Engineer: The target is an HTH LysR-type domain-containing protein from the Citrobacter freundii complex, possibly just one domain of it, and the binder is an antibody Fv.

Target sequence: MKDINFDFKQLQAFLAVIDTGSFTAAARKLNVTQSSISQQVANLEVGLNTALVNRSQRPIQMTIAGQALYPLGKKLLITVFTCKNISMQ

Starting design: VH: EVQLQQSGAELARPGASVKLSCKASGYTFTKHFMQWVKQRPGQGLEWIGAIILVFNFIRYIQNFKGKATLTADKSSSTAYMQLSSLASEDSAVYYCARLHQSLKSSAMDYWGQGTSVTVSS VL: DIVMTQSPASLSMAIGEKVTIRCITSTDVGTFLNWYQQKPGEPPKLLISEAKKLQPGVPSRFSSSGYGTDFVFTIENMLSEDVADYYCLQLLVLPATFGGGTKLEIK

Modelled complex:
Amino acid sequence: MKDINFDFKQLQAFLAVIDTGSFTAAARKLNVTQSSISQQVANLEVGLNTALVNRSQRPIQMTIAGQALYPLGKKLLITVFTCKNISMQ
Amino acid sequence: EVQLQQSGAELARPGASVKLSCKASGYTFTKHFMQWVKQRPGQGLEWIGAIILVFNFIRYIQNFKGKATLTADKSSSTAYMQLSSLASEDSAVYYCARLHQSLKSSAMDYWGQGTSVTVSS
Amino acid sequence: DIVMTQSPASLSMAIGEKVTIRCITSTDVGTFLNWYQQKPGEPPKLLISEAKKLQPGVPSRFSSSGYGTDFVFTIENMLSEDVADYYCLQLLVLPATFGGGTKLEIK
Repeated sequence: MKDINFDFKQLQAFLAVIDTGSFTAAARKLNVTQSSISQQVANLEVGLNTALVNRSQRPIQMTIAGQALYPLGKKLLITVFTCKNISMQ
Repeated sequence: EVQLQQSGAELARPGASVKLSCKASGYTFTKHFMQWVKQRPGQGLEWIGAIILVFNFIRYIQNFKGKATLTADKSSSTAYMQLSSLASEDSAVYYCARLHQSLKSSAMDYWGQGTSVTVSS
Repeated sequence: DIVMTQSPASLSMAIGEKVTIRCITSTDVGTFLNWYQQKPGEPPKLLISEAKKLQPGVPSRFSSSGYGTDFVFTIENMLSEDVADYYCLQLLVLPATFGGGTKLEIK
């Protein structure tokens, strides 16, 4: 199996940037600095060796790879939350 | 060596459907998007859509929603495009092309030879 | 959609002359701009990716420069084998969009 070159925090940062349309709003949503969110998305892009966002546009737009990753990333996040909530009763 | 081999020319009547194929070899089929491009005689290039099977990702330009249907078969490394409700404006050469991506680049680096579709009454 | 304005639409050049083709994008595409050559009866061939990166096997007389919205494609010392249609393409965002093309002929 190939090594995984990114982590869940990086994926969460990407999803938050897309969902809010900006790095600043994503940083606020996740309670971290804007520079931290920017670094997490950049690290994800390096780990995948592909651009995921177009930073020169407002709101932030996705590349083709970003559009392919987004729905799978959302499903993964929902699955994790579902597993964590199994014993909340 | 990367090769994209497309199916042979199609002659069809108005209202019919055709299914074009693009067989990939020389690379890992599932690691690359496959794209489709239309070119009417003497005209420029028009992007139709893209598919990548492992992400269950399919996208079309608005003009081709309902006209084109993209599918792929991992086991045969073959991408397909079905064109439905054919009309004279669908007469064109159709290309498949592989997408190559990096941090600073996104390009159609290899193309199939093209499939001619002729719609005549 | 990102509009690609390619000029000129056609160009007649003598062998040995310098060919210049321009591509203007409606939105900043960074380095995500490609150049293709298409000879009659053939599929398009990628010549340049990443705005300026020459593909393997492409002669050094071909080059491109630019970033963002304004790109220039150049053939130094045109040869008869360079007679073709040329297209720019942005593939930063979907839908992918091509320039209108430039038909290059020998004078």

Where does the antibody sit?

Analyst: On helices and loops running roughly from target Glu45 to Leu72. Heavy-chain Phe33 and Leu99 and light-chain Leu94 gather around target Ile64, while heavy-chain Phe55 and Phe57 cover target Ala68. Numbering is sequential along each chain, not by an antibody scheme. Every effect rests on a model's assessment of a predicted interface, so structures and outcomes alike are computed, not measured.

Engineer: The first step is heavy-chain F57W and S106G. Phe57 lies against target Gln67 and Ala68, and Ser106 has no steady contact. What happens?

Analyst: The pair underperforms in silico. The variant cannot be placed reliably, so crowding by the larger tryptophan is only a guess.

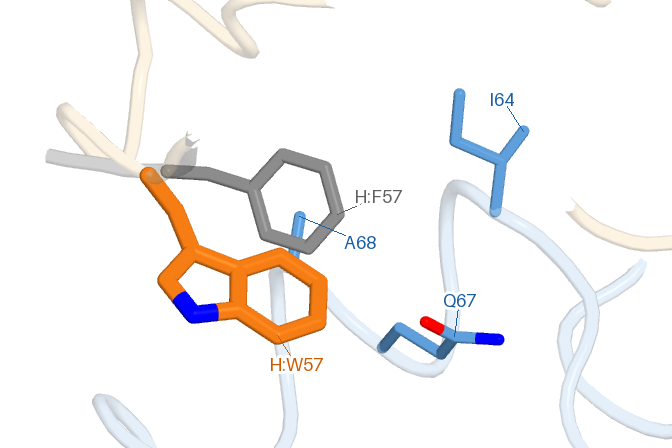
Heavy-chain F57W is overlaid on the earlier pose, with the old side chain gray, the new one orange, and target Ile64, Gln67 and Ala68 blue. These views use one predicted model apiece and draw its polar contacts as dashes; the text counts only contacts that most of the models share.

Engineer: Next come heavy-chain A50V and R59I, where the old residues graze target Ile64 and Gln67 respectively, and light-chain F32I, whose ring rests on target Ala51.

Analyst: These are predicted to weaken binding. No dependable arrangement emerges to show which edit is responsible.

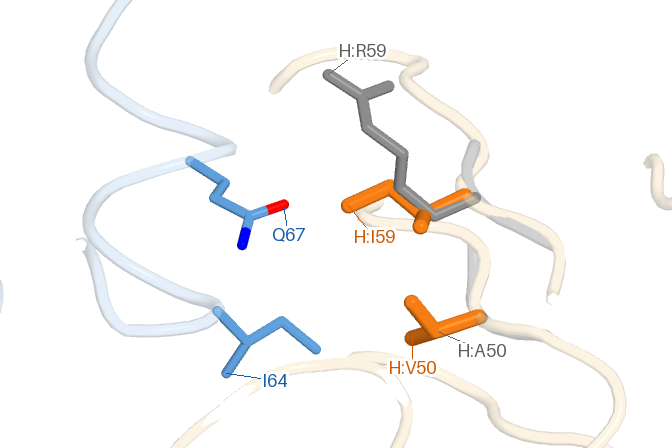
Heavy-chain R59I and A50V are overlaid on the earlier pose near target Ile64 and Gln67.

Engineer: What about heavy-chain F55L and L99H? Phe55 covers target Ala68 and Leu72, and Leu99 meets target Ile64.

Analyst: They are predicted to be tolerated, with no real change, so the starting design stays. Leu55 keeps only target Leu72, His99 still meets target Ile64, and heavy-chain Gln101 gains a hydrogen bond to target Thr50. Gains and losses may cancel.

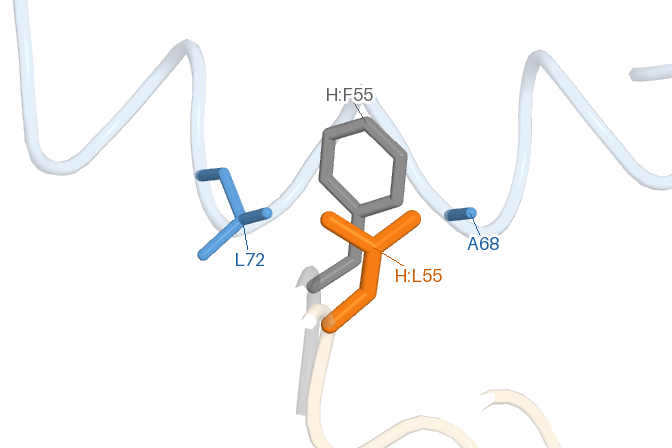
Heavy-chain F55L is shown with target Ala68 and Leu72.

Engineer: And heavy-chain F57I with S102R? Phe57 sits on target Gln67 and Ala68, while Ser102 brushes target Asn49, Thr50 and Ala51.

Analyst: That variant is predicted to bind more weakly. Its placement is uncertain, but branched isoleucine may be a poor substitute for a flat ring, or arginine may need too much room.

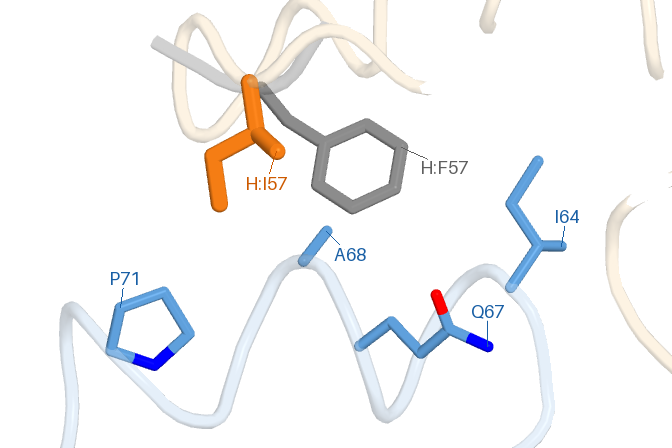
Heavy-chain F57I is overlaid on the earlier pose by target Gln67, Ala68 and Pro71.

Engineer: Heavy-chain L99M and L103M replace one leucine touching target Ile64 and another touching target Glu45 and Val46.

Analyst: Together they are predicted to be damaging. The new contacts are unresolved. Methionine is hydrophobic too, but its flexibility may make it costlier to hold in place.

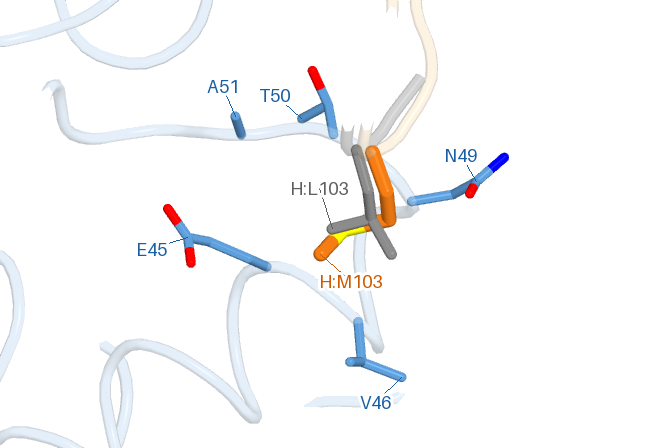
Heavy-chain L103M appears beside target Glu45, Val46 and Asn49.

Engineer: Now heavy-chain H100P and L103N, with light-chain F32G. His100 has no stable partner, Leu103 meets target Glu45 and Val46, and Phe32 meets target Ala51.

Analyst: This step underperforms in silico, without a trustworthy pose. Losing two hydrophobic side chains could matter, as could proline's constraint on the loop.

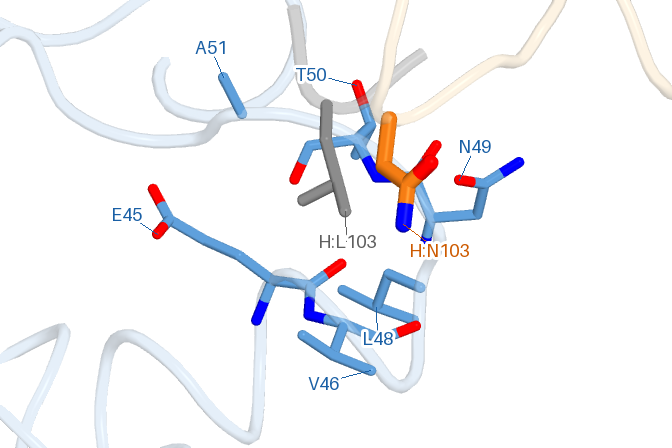
Heavy-chain L103N is overlaid on the earlier pose near target Glu45, Val46 and Asn49.

Engineer: How do heavy-chain Q101G and L103V fare with light-chain V93L? Gln101 skims target Asn49, Thr50, Ile64 and Ala65, Leu103 contacts target Glu45 and Val46, and Val93 grazes target Met62.

Analyst: They are predicted to weaken binding. The geometry is unsettled, though valine may reach less far than leucine and glycine may loosen the loop.

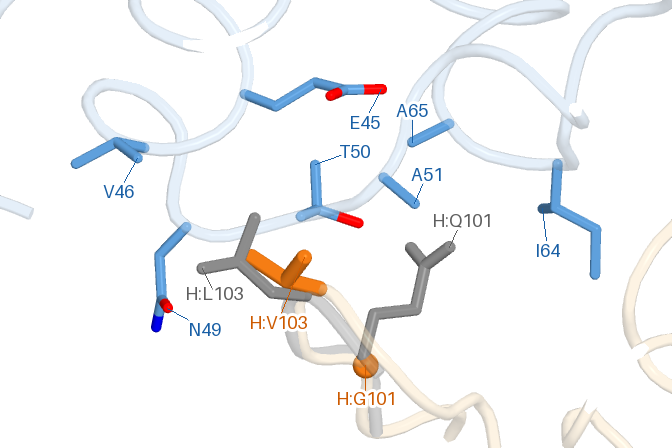
Heavy-chain L103V and Q101G appear with target Glu45, Val46, Thr50 and Ile64.

Engineer: Next is heavy-chain F57Y with light-chain V93S and L94Y. Phe57 lies on target Gln67 and Ala68, Val93 grazes target Met62, and Leu94 presses on target Ile64.

Analyst: This is predicted to bind far more tightly and becomes the best design so far. Both tyrosines keep the old packing, Tyr94 adds a backbone hydrogen bond to target Gln67, and Ser93 touches only lightly. Light-chain Leu91 now meets target Ile64, and light-chain Leu92 hydrogen-bonds with it, backbone to backbone. The light-chain loop probably seats better around that hydrophobic residue, though no single edit can take the credit.

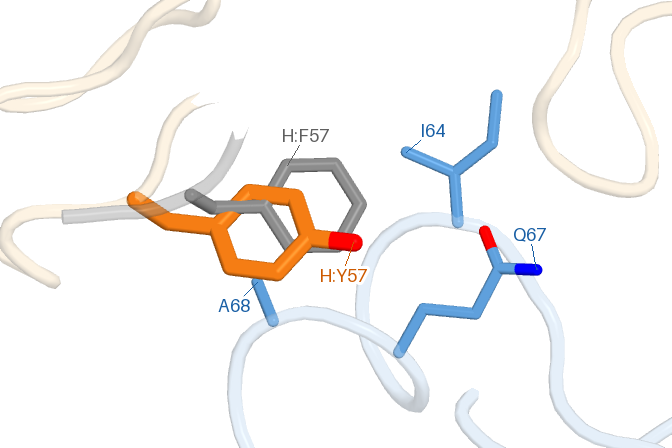
Heavy-chain F57Y is shown with target Ile64, Gln67 and Ala68.

Engineer: On that design come heavy-chain L103R and light-chain L92F and Y94R. Leu103 contacts target Glu45, Asn49 and Thr50, Leu92 engages target Asn54 and Ile64, and Tyr94 holds target Ile64 and Gln67.

Analyst: The combination is predicted to be severely damaging. No reliable pose remains. Arginine is costly to shield from water, so it may suit these packed positions poorly, even with target Glu45 nearby.

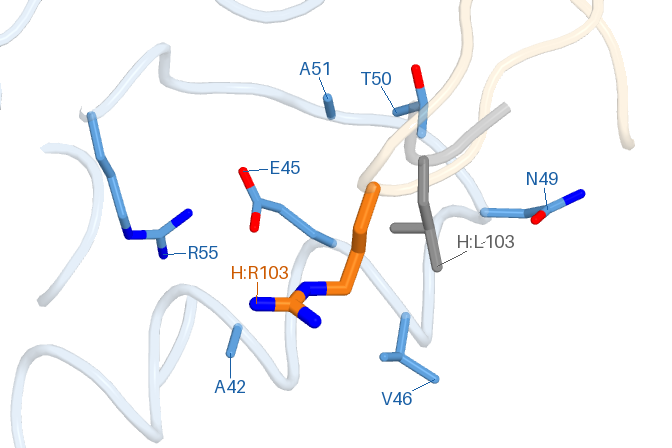
Heavy-chain L103R appears among target Glu45, Val46, Asn49 and Thr50.

Engineer: What of heavy-chain Y57F and K104R with light-chain Y94L? Tyr57 covers target Gln67 and Ala68, Lys104 has no steady contact, and Tyr94 engages target Ile64 and Gln67.

Analyst: That underperforms in silico by a wide margin. Phe57 and Leu94 still pack, but the backbone hydrogen bonds to target Gln67 and Ile64 vanish, along with light-chain Leu91's contact. New hydrogen bonds to target Asn54 and Ser56 apparently do not compensate. Since light-chain Ser93 remains, one or both tyrosines likely matter, although K104R is not separated out.

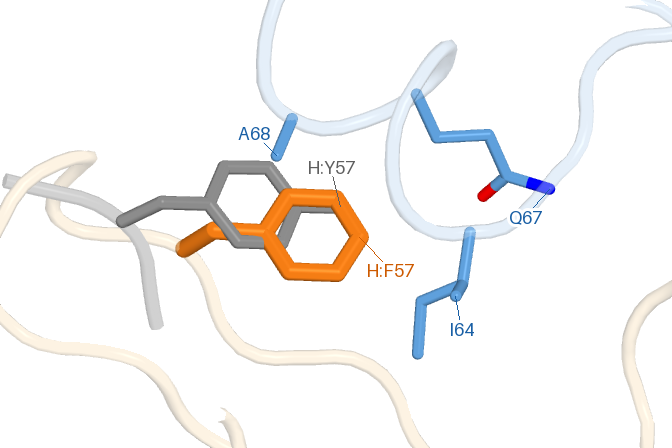
Heavy-chain Y57F is shown with target Ile64, Gln67 and Ala68.

Engineer: Then heavy-chain F33W with light-chain D28S and S93K. Phe33 sits on target Ile64 and Ala68, Asp28 hydrogen-bonds to target Asn54 and Ser56, and Ser93 skims target Met62, Ile64 and Gln67.

Analyst: The variant is predicted to bind more weakly. Trp33 adds target Ala65 and Lys93 leans on target Thr63, while Ser28 keeps only the bond to target Ser56. The lost bond or the added bulk may outweigh the extra packing.

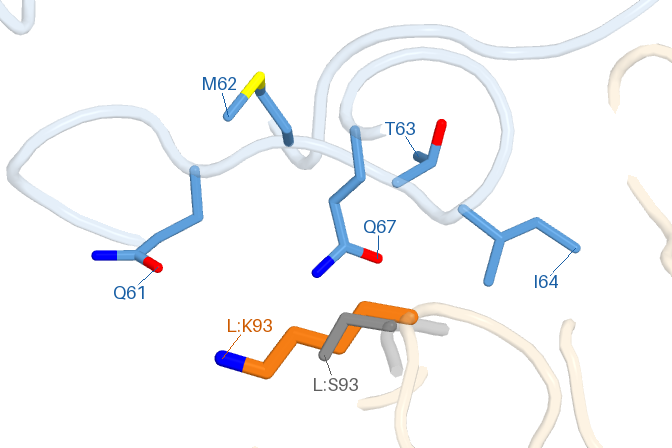
Light-chain S93K appears beside target Met62, Thr63, Ile64 and Gln67.

Engineer: How about heavy-chain F55W and light-chain T27Q? Phe55 rests on target Ala68 and Leu72, and Thr27 on target Gln57.

Analyst: The pair outperforms the best design so far in silico and is carried forward. Trp55 lies against target Ala65 and Ala68, while Gln27 only brushes target Gln57 and Gln61. Small alanines plausibly let a broad ring lie close to the helix, but the edits are not tested apart.

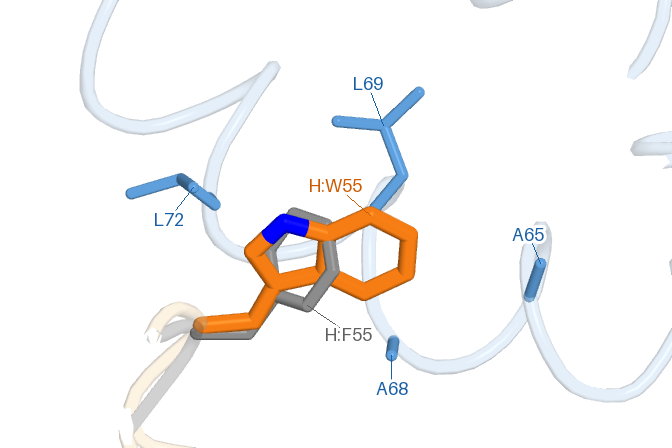
Heavy-chain F55W is shown with target Ala65, Ala68, Leu69 and Leu72.

Engineer: Now heavy-chain Y57L, S102Y and L103G. Tyr57 covers target Gln67, Ala68 and Pro71, Ser102 grazes target Asn49 through Ala51, and Leu103 contacts target Glu45, Val46, Asn49 and Thr50.

Analyst: These are predicted to weaken binding greatly. The pose shifts, Leu57 hardly reaches the target, Tyr102 finds no steady partner, and Gly103 offers only a backbone hydrogen bond to target Thr50. Heavy-chain Trp55 gains contacts, but heavy-chain Leu99 leaves target Ile64 and light-chain Tyr94 loses its hydrogen bond. Shrinking two packing residues probably unseats the antibody.

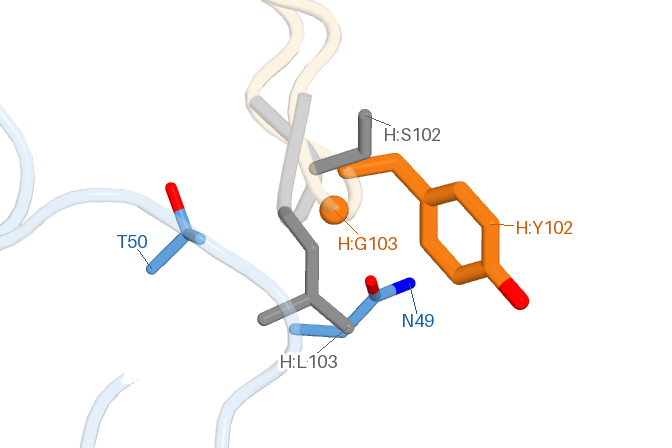
Heavy-chain L103G and S102Y appear by target Asn49 and Thr50, with the old binder overlaid on the new pose.

Engineer: And heavy-chain S102G with light-chain F32Y? Both old residues lightly touch target Ala51, and Ser102 also skims target Asn49 and Thr50.

Analyst: The step is predicted to be damaging. The same light contacts persist, so they do not explain it.

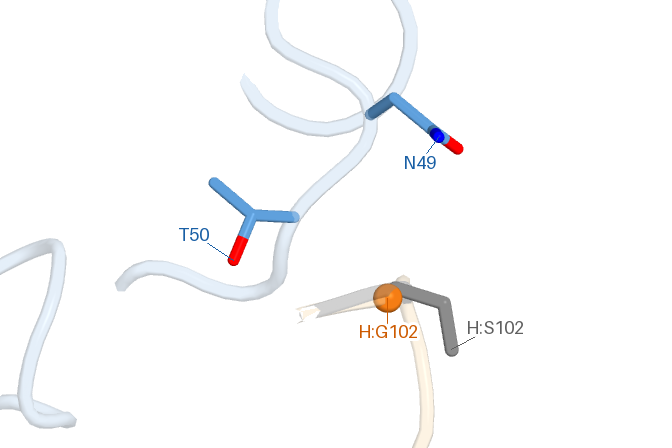
Heavy-chain S102G is shown beside target Asn49 and Thr50.

Engineer: Next are heavy-chain Q101M and L103I. Gln101 brushes target Asn49, Thr50, Ile64 and Ala65, while Leu103 spans target Glu45, Val46, Asn49 and Thr50.

Analyst: They underperform in silico. Met101 keeps the glancing contacts, but Ile103 loses target Glu45 and Val46. Despite packing gained elsewhere, branching nearer the backbone may fit this spot less well than leucine's shape.

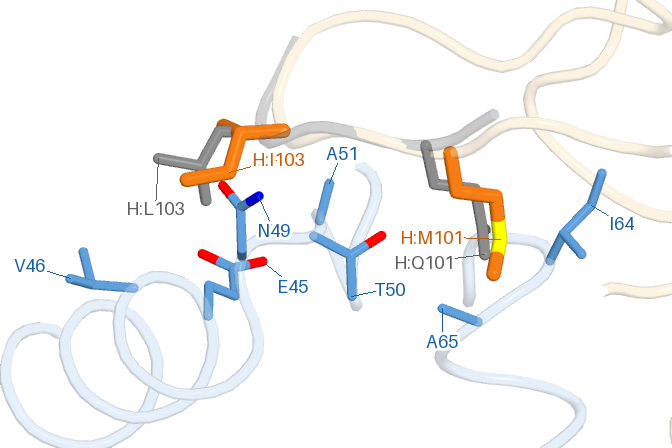
Heavy-chain L103I and Q101M appear with target Glu45, Val46, Asn49, Thr50 and Ile64.

Engineer: What about heavy-chain S102P with light-chain F32E and Y94I? Ser102 skims target Asn49 through Ala51, Phe32 grazes target Ala51, and Tyr94 engages target Ile64 and Gln67.

Analyst: This variant is predicted to bind far more weakly and cannot be positioned with confidence. Every step replacing light-chain Tyr94 has fared much worse, which suggests it matters, though proline or the new charge could contribute here.

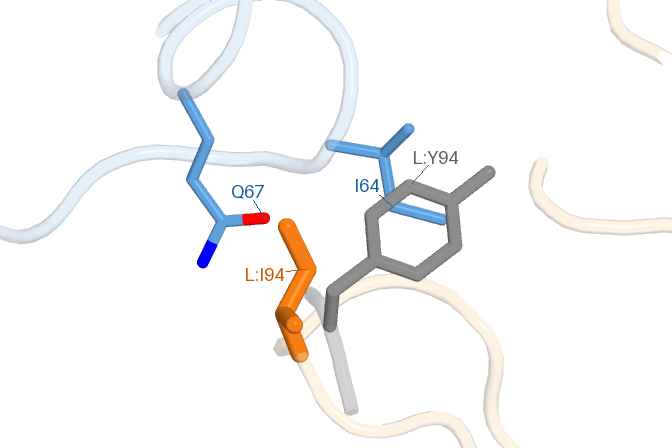
Light-chain Y94I is overlaid on the earlier pose near target Ile64 and Gln67.

Engineer: Then heavy-chain S102Y and light-chain S93R. Ser102 brushes target Asn49 through Ala51, and Ser93 brushes target Met62 through Ile64 and Gln67.

Analyst: The pair is predicted to weaken binding. Tyr102 still touches only lightly, while Arg93 hydrogen-bonds to target Gln61 and rests on target Thr63. Those gains leave the result unexplained, though both positions may prefer something smaller.

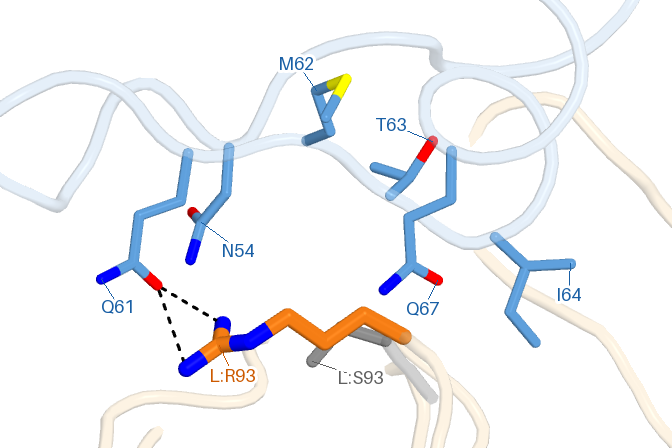
Light-chain S93R is shown with target Gln61, Met62, Thr63 and Ile64.

Engineer: How do heavy-chain V54Q and N56D fare with light-chain D28E? Val54 and Asn56 have no steady contact, while Asp28 packs against target Ser56 and hydrogen-bonds to it.

Analyst: They are predicted to be advantageous and are kept. Gln54 and Asp56 find no steady partner either, and Glu28 merely grazes target Asn54, Ser56 and Gln57. The contacts do not account for the gain; altered charge or loop shape might.

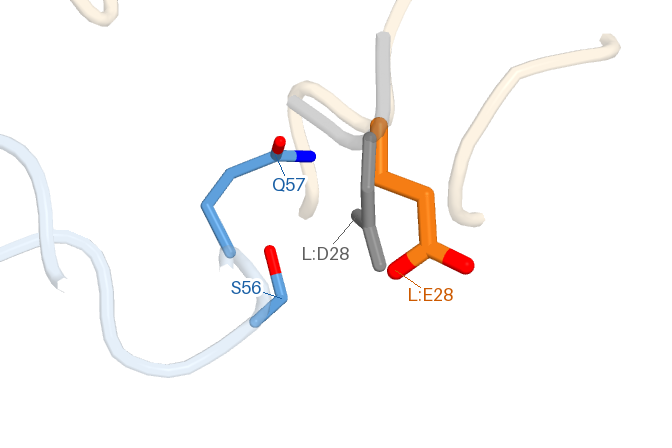
Light-chain D28E appears beside target Ser56 and Gln57.

Engineer: Which design is best overall?

Analyst: The one carrying heavy-chain V54Q, F55W, N56D and F57Y with light-chain T27Q, D28E, V93S and L94Y. It is predicted to bind far more tightly than the start, with a confidently modelled interface.

Final design: VH: EVQLQQSGAELARPGASVKLSCKASGYTFTKHFMQWVKQRPGQGLEWIGAIILQWDYIRYIQNFKGKATLTADKSSSTAYMQLSSLASEDSAVYYCARLHQSLKSSAMDYWGQGTSVTVSS VL: DIVMTQSPASLSMAIGEKVTIRCITSQEVGTFLNWYQQKPGEPPKLLISEAKKLQPGVPSRFSSSGYGTDFVFTIENMLSEDVADYYCLQLLSYPATFGGGTKLEIK

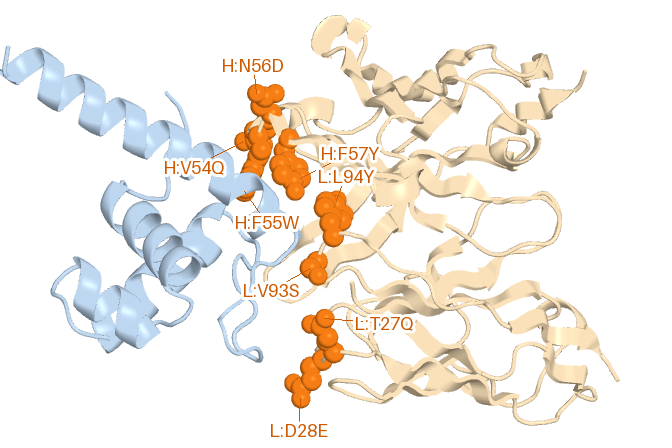
The final complex shows the target in pale blue, the binder in pale orange, and side chains that differ from the start as orange spheres.

Engineer: So what does this target want from a binder?

Analyst: The predictions favor a hydrophobic enclosure for target Ile64, built from heavy-chain Phe33 and Leu99 and light-chain Leu91 and Tyr94. Backbone hydrogen bonds appear to secure it, linking light-chain Leu92 to target Ile64 and light-chain Tyr94 to target Gln67.

Along the target helix from Ala65 to Pro71, they favor broad aromatics, namely heavy-chain Trp55 and Tyr57. Against target Glu45, Val46, Asn49 and Thr50, they favor leucine at heavy-chain position 103, where every variant with a replacement underperforms.

They disfavor trading either interface tyrosine for an aliphatic residue, replacing heavy-chain Ser102, and putting long, positively charged side chains at light-chain positions 93 and 94. Because edits always come in groups, these preferences are inferences. Extra contacts alone do not assure tighter predicted binding, so the predictions favor preserving the packing and backbone bonds around target Ile64 first.